# Side-chain swaps in a minibinder for an archaeal ABC transporter related protein

An aspartate on a surface loop, next to a patch of hydrophobic side chains, marks this site on an archaeal ABC transporter related protein. All structures and binding effects described here are predicted, not measured.

Target: MHLQALDIHKHYGKKPVLRGASLNVERGDIVMIRGQSGIGKTTFLNIISGIDLPDKGRVIIDSKDITKMSENERAKFRLHKIGLIFQSMNLIEDLSVIENIALPLKLAGKKWKKRVNELLQYLNIENVKHSFPTELSGGEMQRVAIARAIANEPEILVADEPTSNLDDENTENIVNLLRKINKEMNMSIIIATHDPRMENLDAKRFFMKEGKLYEG

Starting binder: MDREEIKEILDRIIEKVQELLSKPSYSDEDVKKIFSEPYSEVKDDVELMQRFLQIMYYIADQVFQYVELQ

The predicted pose of the binder on its target:
């Protein structure tokens, strides 16, 4: 078992968002969490990635309860073990493609030049390596965001609405890229999405309803 | 629009993040200190402040919990 989310509860003030959400992820799984926008998918992803803490329940990754880690341990864990893809991509406009991809490696204190060059080739973005985000197509921007997310060689990739801003062709290309990363890097991938175009990805499927997760 | 100024700020933030993570523990105030000095340098220039915030939010999501600036 690569990741276990056990009976996760979360509320903001008096508003409950998660009401006993559970999920089991085996190493190399692709998991898709469906449901309407705003029902708690992002909250759940933030908790299992260690960005946020649950009010009740536990998150266990590789036999370590990350909800019981110190803040320092959780920060190091997230930086080294979790890749994050956001709906907005959130590329830093003042940094070139190379500089954006290098940033998580630099934050981790790692040598970055060899790894970044490998990722530029792997994602077919060498030709824009010195470009800035405003100079990129939507598909190129998303490939750079994915490259940055996997730069530290994480074990788990967590993606929140990764295709919502893409046309059909770029969406298909991103789905194929995620499939390739999962297979070639043996990376567990957890995706929250309501995009019907993501249904082409062969994944273990769950839906969120009333703060809980259900198979199907 | 001065990318070199923003990159210098980012380099200082990166160094402080590496230093903080080398410690056995840190507090929320230690995290806030990483961003408070650079914020004070750009807060009176709306364009620079918005570019700084983009960097801060990315780093917060990758390493830290939500960081609130006053």
């Amino acid at each position: 078992m690569h990741l276990q989310a056990l009976d996760i509860h979360k509320h903001y003030g008096k508003k409950p968002v998660l009401r006993g959400a559970s999920l089991n992820v085996e190493r190399g799984d692709i998991v898709m969490i469906r449901g309407q926008s705003g029902i708690g998918k992002t909250t759940f992803l933030n908790i299992i990635s260690g960005i946020d803490l649950p009010d009740k329940g536990r998150v266990i990754i590789d036999s370590k309860d990350i909800t019981k880690m110190s803040e320092n341990e959780r920060a190091k864990f997230r930086l080294h073990k979790i890749g994050l893809i956001f709906q907005s991509m959130n590329l830093i406009e003042d940094l070139s493609v190379i500089e954006n991809i290098a940033l998580p490696l630099k934050l981790a204190g790692k040598k970055w030049k060899k790894r970044v060059n490998e990722l530029l080739q792997y994602l077919n973005i060498e030709n824009v390596k010195h470009s800035f985000p405003t100079e990129l197509s939507g598909g190129e921007m998303q490939r750079v965001a994915i490259a940055r997310a996997i730069a530290n060689e994480p074990e788990i990739l967590v993606a929140d609405e990764p295709t919502s801003n893409l046309d059909d062709e770029n969406t298909e290309n991103i789905v194929n890229l995620l499939r390739k990363i999962n297979k070639e890097m043996n990376m567990s991938i957890i995706i929250a999405t309501h995009d019907p175009r993501m249904e082409n990805l062969d994944a273990k499927r769950f839906f969120m309803k009333e703060g809980k997760l259900y198979e199907g | 629009m001065d990318r070199e100024e923003i990159k210098e700020i980012l380099d200082r933030i990166i160094e402080k993040v590496q230093e903080l993570l080398s410690k056995p523990s840190y507090s929320d105030e230690d995290v806030k200190k990483i961003f408070s000095e650079p914020y004070s340098e750009v807060k009176d220039d709306v364009e620079l402040m918005q570019r700084f915030l983009q960097i801060m939010y990315y780093i917060a999501d990758q390493v830290f919990q939500y960081v609130e600036l006053q």

The binder meets the target mainly through helices 1 and 3. Each trial makes two swaps in the reference, which is the best design so far.

## I14N and S25N

Q: Imagine the starting binder with I14N and S25N. How would its affinity compare?

A: Predicted affinity is far lower, and no reliable pose emerges. In helix 1, I14 packs against target L103 and K106, while loop residue S25 only grazes target N72. A polar amide probably suits the isoleucine's greasy surroundings poorly.

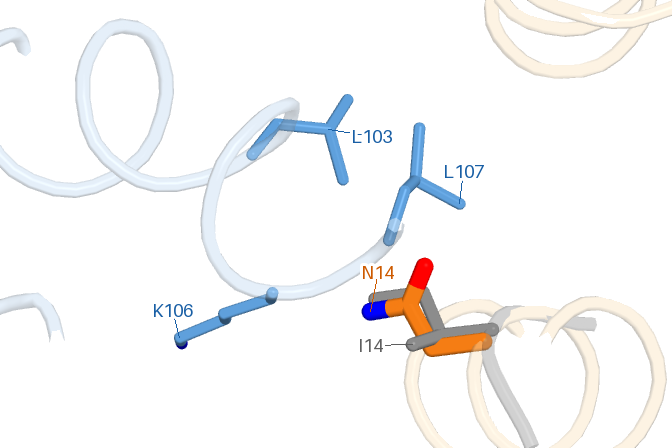
I14N near target L103, K106 and L107, with the old side chain gray, the new one orange and target residues blue. Dashes in these pictures mark polar contacts in a single prediction; a bond that most other predictions lack is treated as absent in the text.

## V17D and L21Y

Q: If V17D and L21Y were made, would the binder be stronger or weaker?

A: Much weaker, by prediction, with no dependable placement on the target. Along helix 1, V17 rests on target L107, and L21 lies against target K76, bonding to it through the backbone. Charge beside a leucine and a bulkier ring could each be costly.

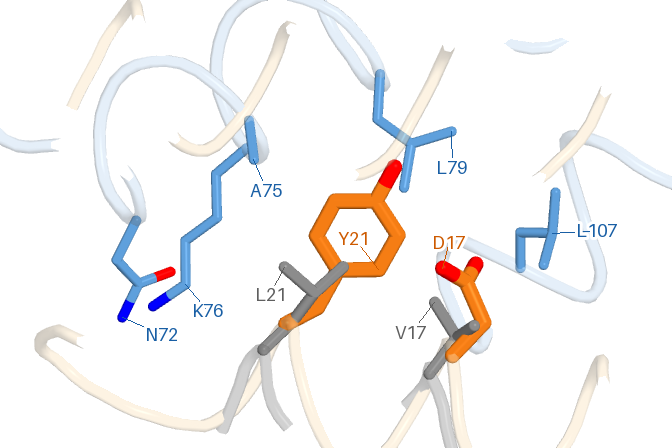
V17D and L21Y, laid onto the earlier design's pose, near target K76, L79 and L107.

## R3Y and P24N

Q: Do R3Y and P24N compromise recognition of the target?

A: Yes, predicted recognition suffers badly. Early in helix 1, tyrosine keeps the arginine's packing on target D94 and F132, but binder K7 leaves target L95. Loop position 24 loses its faint touch on target N72. Removing positive charge near D94, or proline's stiffness, may be responsible.

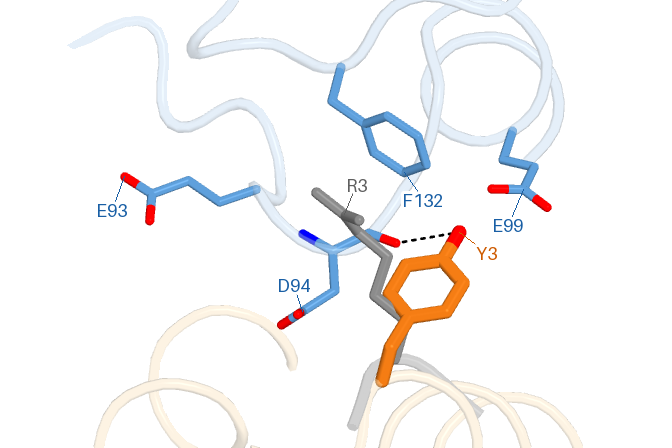
R3Y near target E93, D94, E99 and F132.

## K23R and I55D

Q: Imagine the reference with K23R and I55D. Where would its affinity stand?

A: It is predicted to be lower. Loop position 23 shifts its backbone hydrogen bond from target N72 to K76. In helix 3, D55 still touches target I92, as isoleucine does, and bonds to the backbone of target E93. However, it sits beside target D94, where repulsion may outweigh that gain.

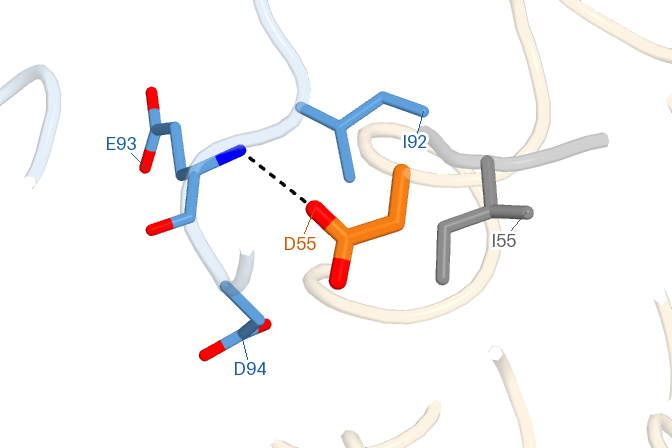
I55D near target I92, E93 and D94.

## Y58R and F64P

Q: Would Y58R with F64P make a stronger or weaker binder?

A: A far weaker one is expected, and the pose becomes uncertain. Y58 in helix 3 packs against target I92, L103 and R148, so arginine would bring like charge toward R148. Proline may also distort the loop where the F64 backbone bonds to target R78.

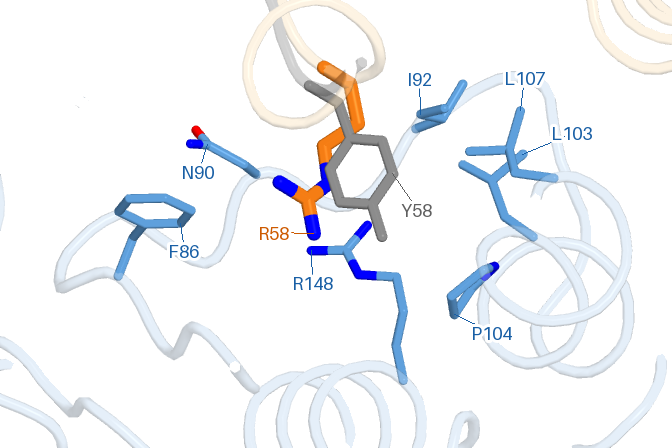
Y58R near target I92, L103 and R148.

## V17W and L21D

Q: Is recognition compromised by V17W and L21D?

A: Yes, severely, in the prediction. W17 keeps the packing on target L107 and bonds to its backbone, while D21 trades a backbone bond to target K76 for a salt bridge. Yet binder I59 loses L107, perhaps crowded out by the large indole.

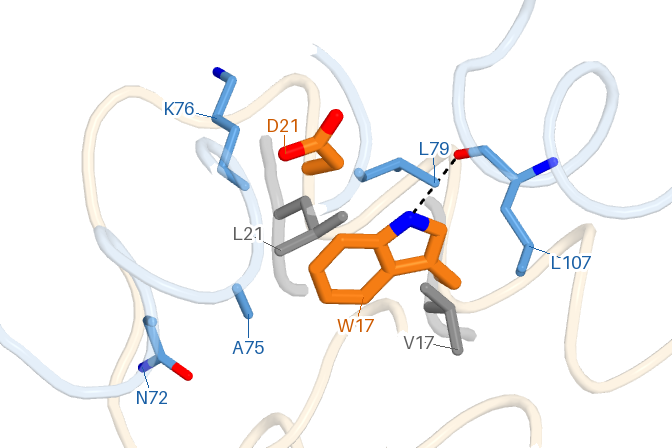
V17W and L21D near target K76, L79 and L107.

## Q65P and Y66N

Q: Picture a version differing only by Q65P and Y66N. How would its affinity compare?

A: Predicted affinity is higher, and this becomes the reference. In the loop after helix 3, Q65 only brushes the target and Y66 has no lasting contact. Now P65 packs on target I51 and R78, and N66 hydrogen-bonds to target E71. Anchoring this tail seems to outweigh losing the bond from binder F64 to R78 and V63's packing on target L79.

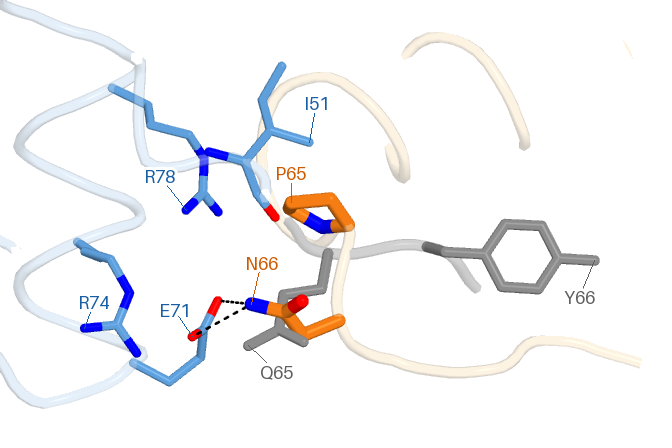
Q65P and Y66N near target I51, E71, R74 and R78.

## P24G and I55N

Q: If P24G and I55N were made, would binding be stronger or weaker?

A: Far weaker, as modelled. G24 gives up a slight touch on target N72. N55 stays on target I92 and bonds to target D94, but binder L10, Q18 and Q54 each lose contact elsewhere. Position 55 may need hydrophobic character, though a looser loop could also be responsible.

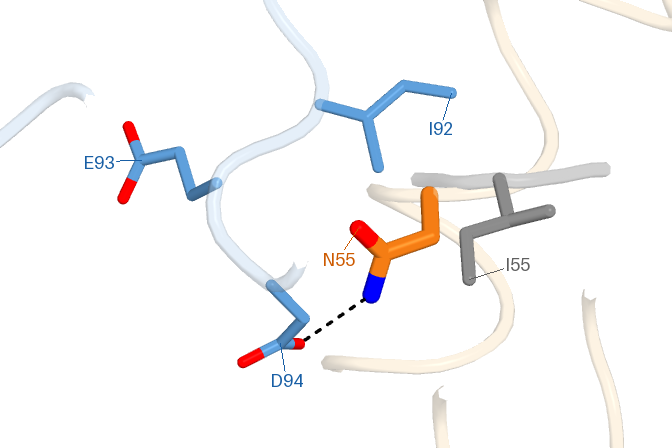
I55N near target I92, E93 and D94.

## L10V and F64Y

Q: Do L10V and F64Y compromise recognition?

A: Yes, the predicted loss is large. L10 in helix 1 packs on target L95 and L103, whereas the shorter valine scarcely reaches L103. Loop position 64 goes from grazing target R78 to packing on target E71, which apparently cannot offset the thinner hydrophobic contact.

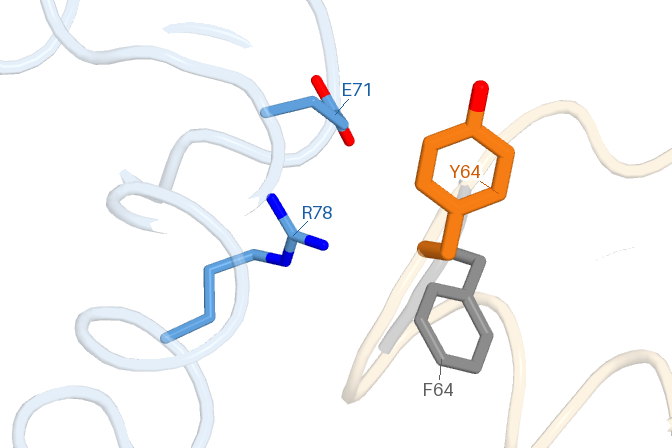
F64Y near target E71 and R78.

## I6M and N66E

Q: Imagine the reference with I6M and N66E. What happens to affinity?

A: It is predicted to rise, and both swaps join the reference. In helix 1, methionine packs on target D94 as isoleucine does. E66 gives up the hydrogen bond to target E71 but forms salt bridges with target R74 and R78. These plausibly outweigh having binder E66 and D28 near the like-charged E71, although neither swap is tested alone.

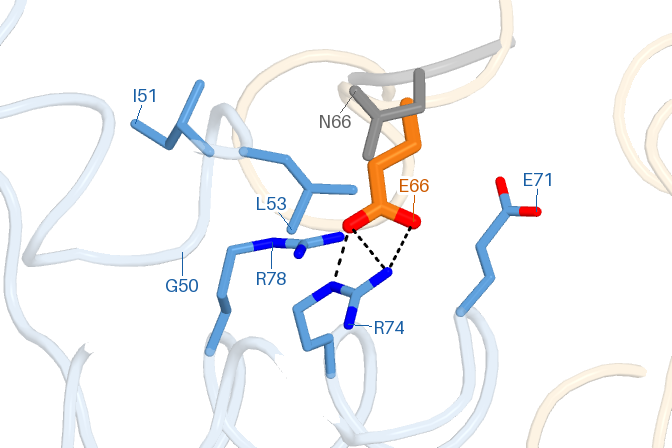
N66E near target E71, R74 and R78.

## S25N and Q62V

Q: With S25N and Q62V, would you call the binder stronger or weaker?

A: Neither; predicted binding is comparable, and the reference stays. Position 25 grazes target N72 either way. In helix 3, valine keeps faint contact with target R78 and L79 while losing equally faint ones nearby. This tolerance points toward I14N as the trouble in the first trial.

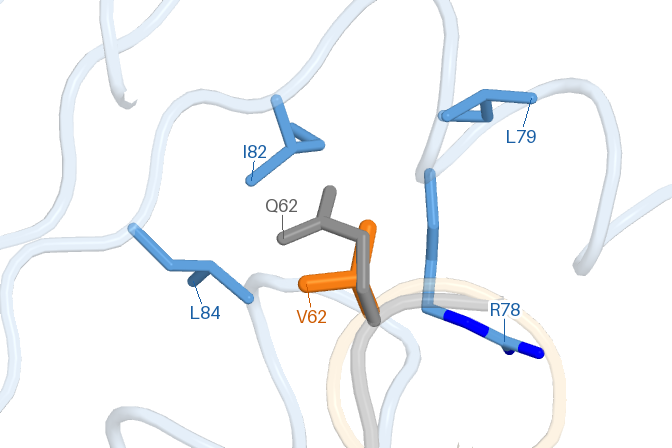
Q62V near target R78, L79, I82 and L84.

## K7R and Q54R

Q: Is recognition compromised by K7R and Q54R?

A: Yes, sharply, by prediction. In helix 1, R7 keeps the salt bridge to target E99 but moves from target L95 to F132. Q54 in helix 3 bonds to the backbone of target L91 and E93 and packs on I92. Arginine merely skims E93, probably fitting that stretch less well than the shorter amide.

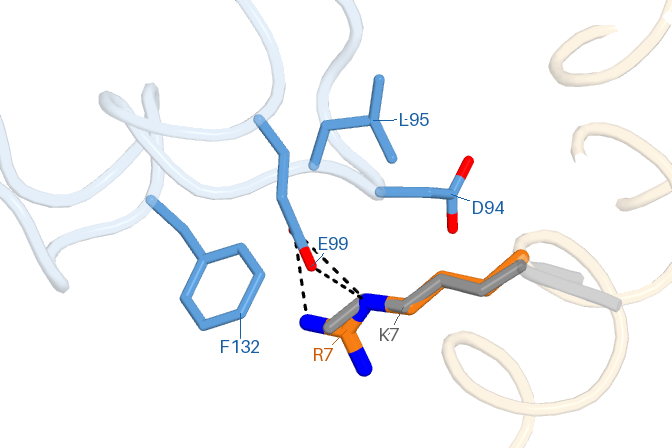
K7R near target L95, E99 and F132.

## K7R and V63Y

Q: Picture the reference with K7R and V63Y. How would its affinity compare?

A: Lower affinity is predicted. R7 again trades target L95 for F132. At the end of helix 3, Y63 retains the backbone bond to target R78 and adds packing on target L79 and L107. The contacts, mostly gains, do not readily explain the decline.

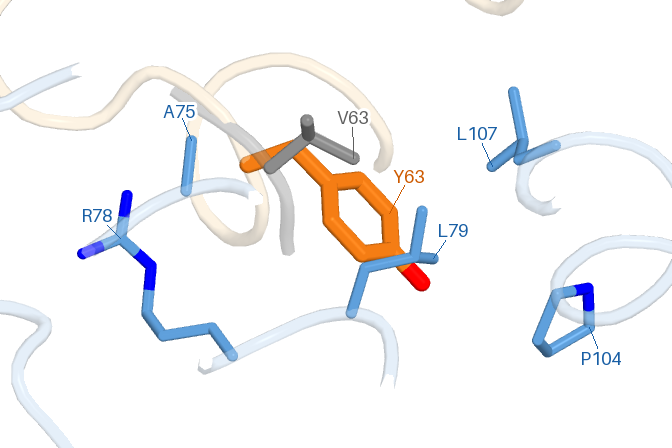
V63Y near target R78, L79 and L107.

## Q54R and M56T

Q: If Q54R and M56T were made, would binding strengthen or weaken?

A: It is expected to weaken greatly. R54 again forfeits the bonds to the target backbone, and binder I59 slips off target L107. Position 56 in helix 3 has no stable target contact either way. Q54R is the likelier cause, since both variants carrying it fall steeply.

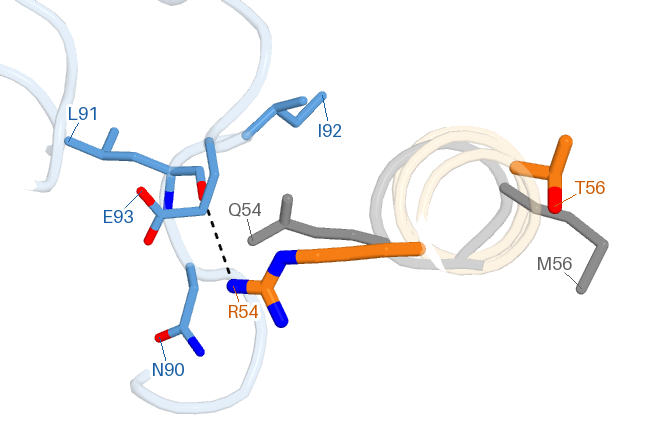
Q54R and M56T near target L91, I92 and E93.

## M6Q and R51D

Q: Do M6Q and R51D compromise recognition?

A: Yes, computed recognition is much poorer. Q6 still packs on target D94 and adds a bond to its backbone. In helix 3, however, D51 replaces a salt bridge to D94 with like charge, the probable cost. Binder K7 also loses its packing on target L95 and E99.

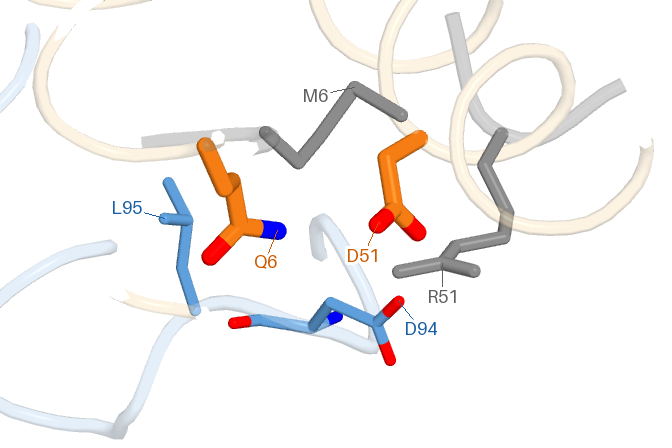
M6Q and R51D near target D94 and L95.

## P24T and Y58M

Q: Imagine a version with P24T and Y58M. Where would its affinity stand?

A: Far below the reference, by prediction. T24 loses the backbone bond that P24 now makes to target N72. M58 keeps target I92 and R148 but exchanges target L103 for M89. A flexible chain may fill this space less well than a ring, though the lost proline could matter too.

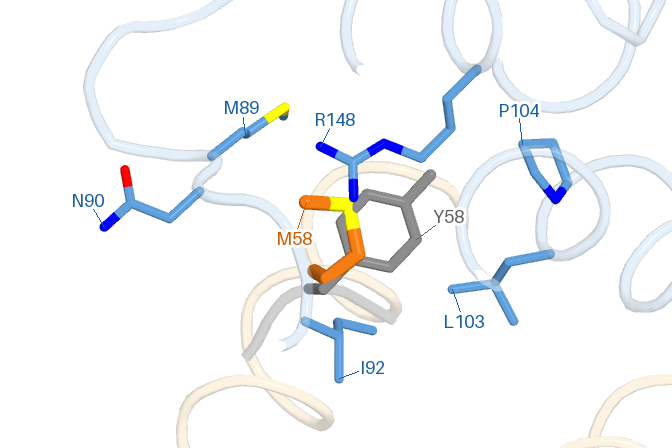
Y58M near target M89, I92, L103 and R148.

## K7R and E47A

Q: Would K7R with E47A give a stronger or weaker binder?

A: Weaker, as predicted. R7 holds its salt bridge to target E99 but lacks lysine's packing on target L95. Position 47 in helix 3 makes no sustained target contact before or after. Every K7R variant loses L95 and ranks lower, suggesting that lysine fits better.

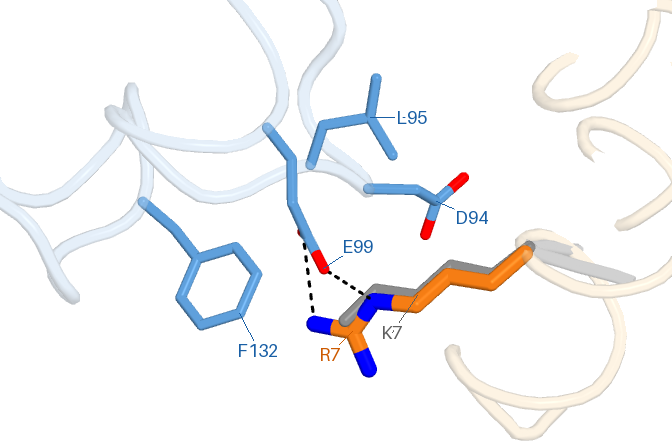
K7R near target L95, E99 and F132.

## The resulting design

The best design carries I6M, Q65P and Y66E, the last by way of asparagine. It is predicted to bind far better than the start, with a confidently modelled interface.

Final binder: MDREEMKEILDRIIEKVQELLSKPSYSDEDVKKIFSEPYSEVKDDVELMQRFLQIMYYIADQVFPEVELQ

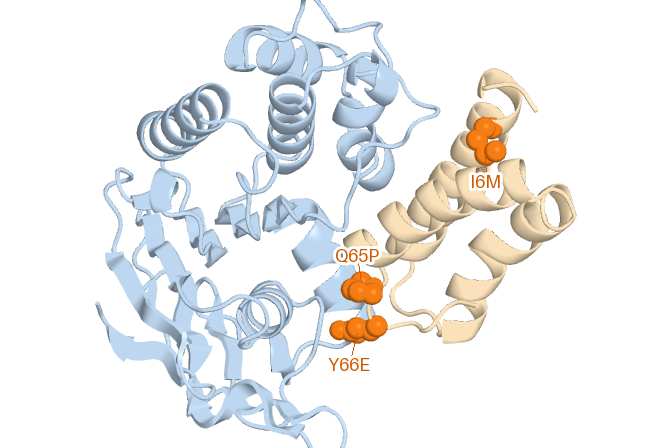
The final complex, with the target pale blue, the binder pale orange and side chains that differ from the start as orange spheres.

## What the target wants

Because swaps come in pairs, preferences at single positions are inferences. The predictions favor hydrophobic side chains at binder L10, I14, V17, I55 and I59, covering target I92, L95, L103 and L107, with aromatic Y58 reaching target R148 and L21 lying against target K76.

Around that patch, they favor binder R51 paired with target D94, K7 paired with target E99, and Q54 bonding to the target backbone. R3 and M6 pack on D94, and P24 may steady its loop. In the tail, they favor P65 against target I51 and R78, and acidic E66 beside target R74 and R78.

The predictions argue against binder acids near target D94, arginine at binder positions 7, 54 or 58, and polar, shorter or much bulkier residues on the hydrophobic face of helix 1. A new hydrogen bond seldom seems to repay disturbed packing.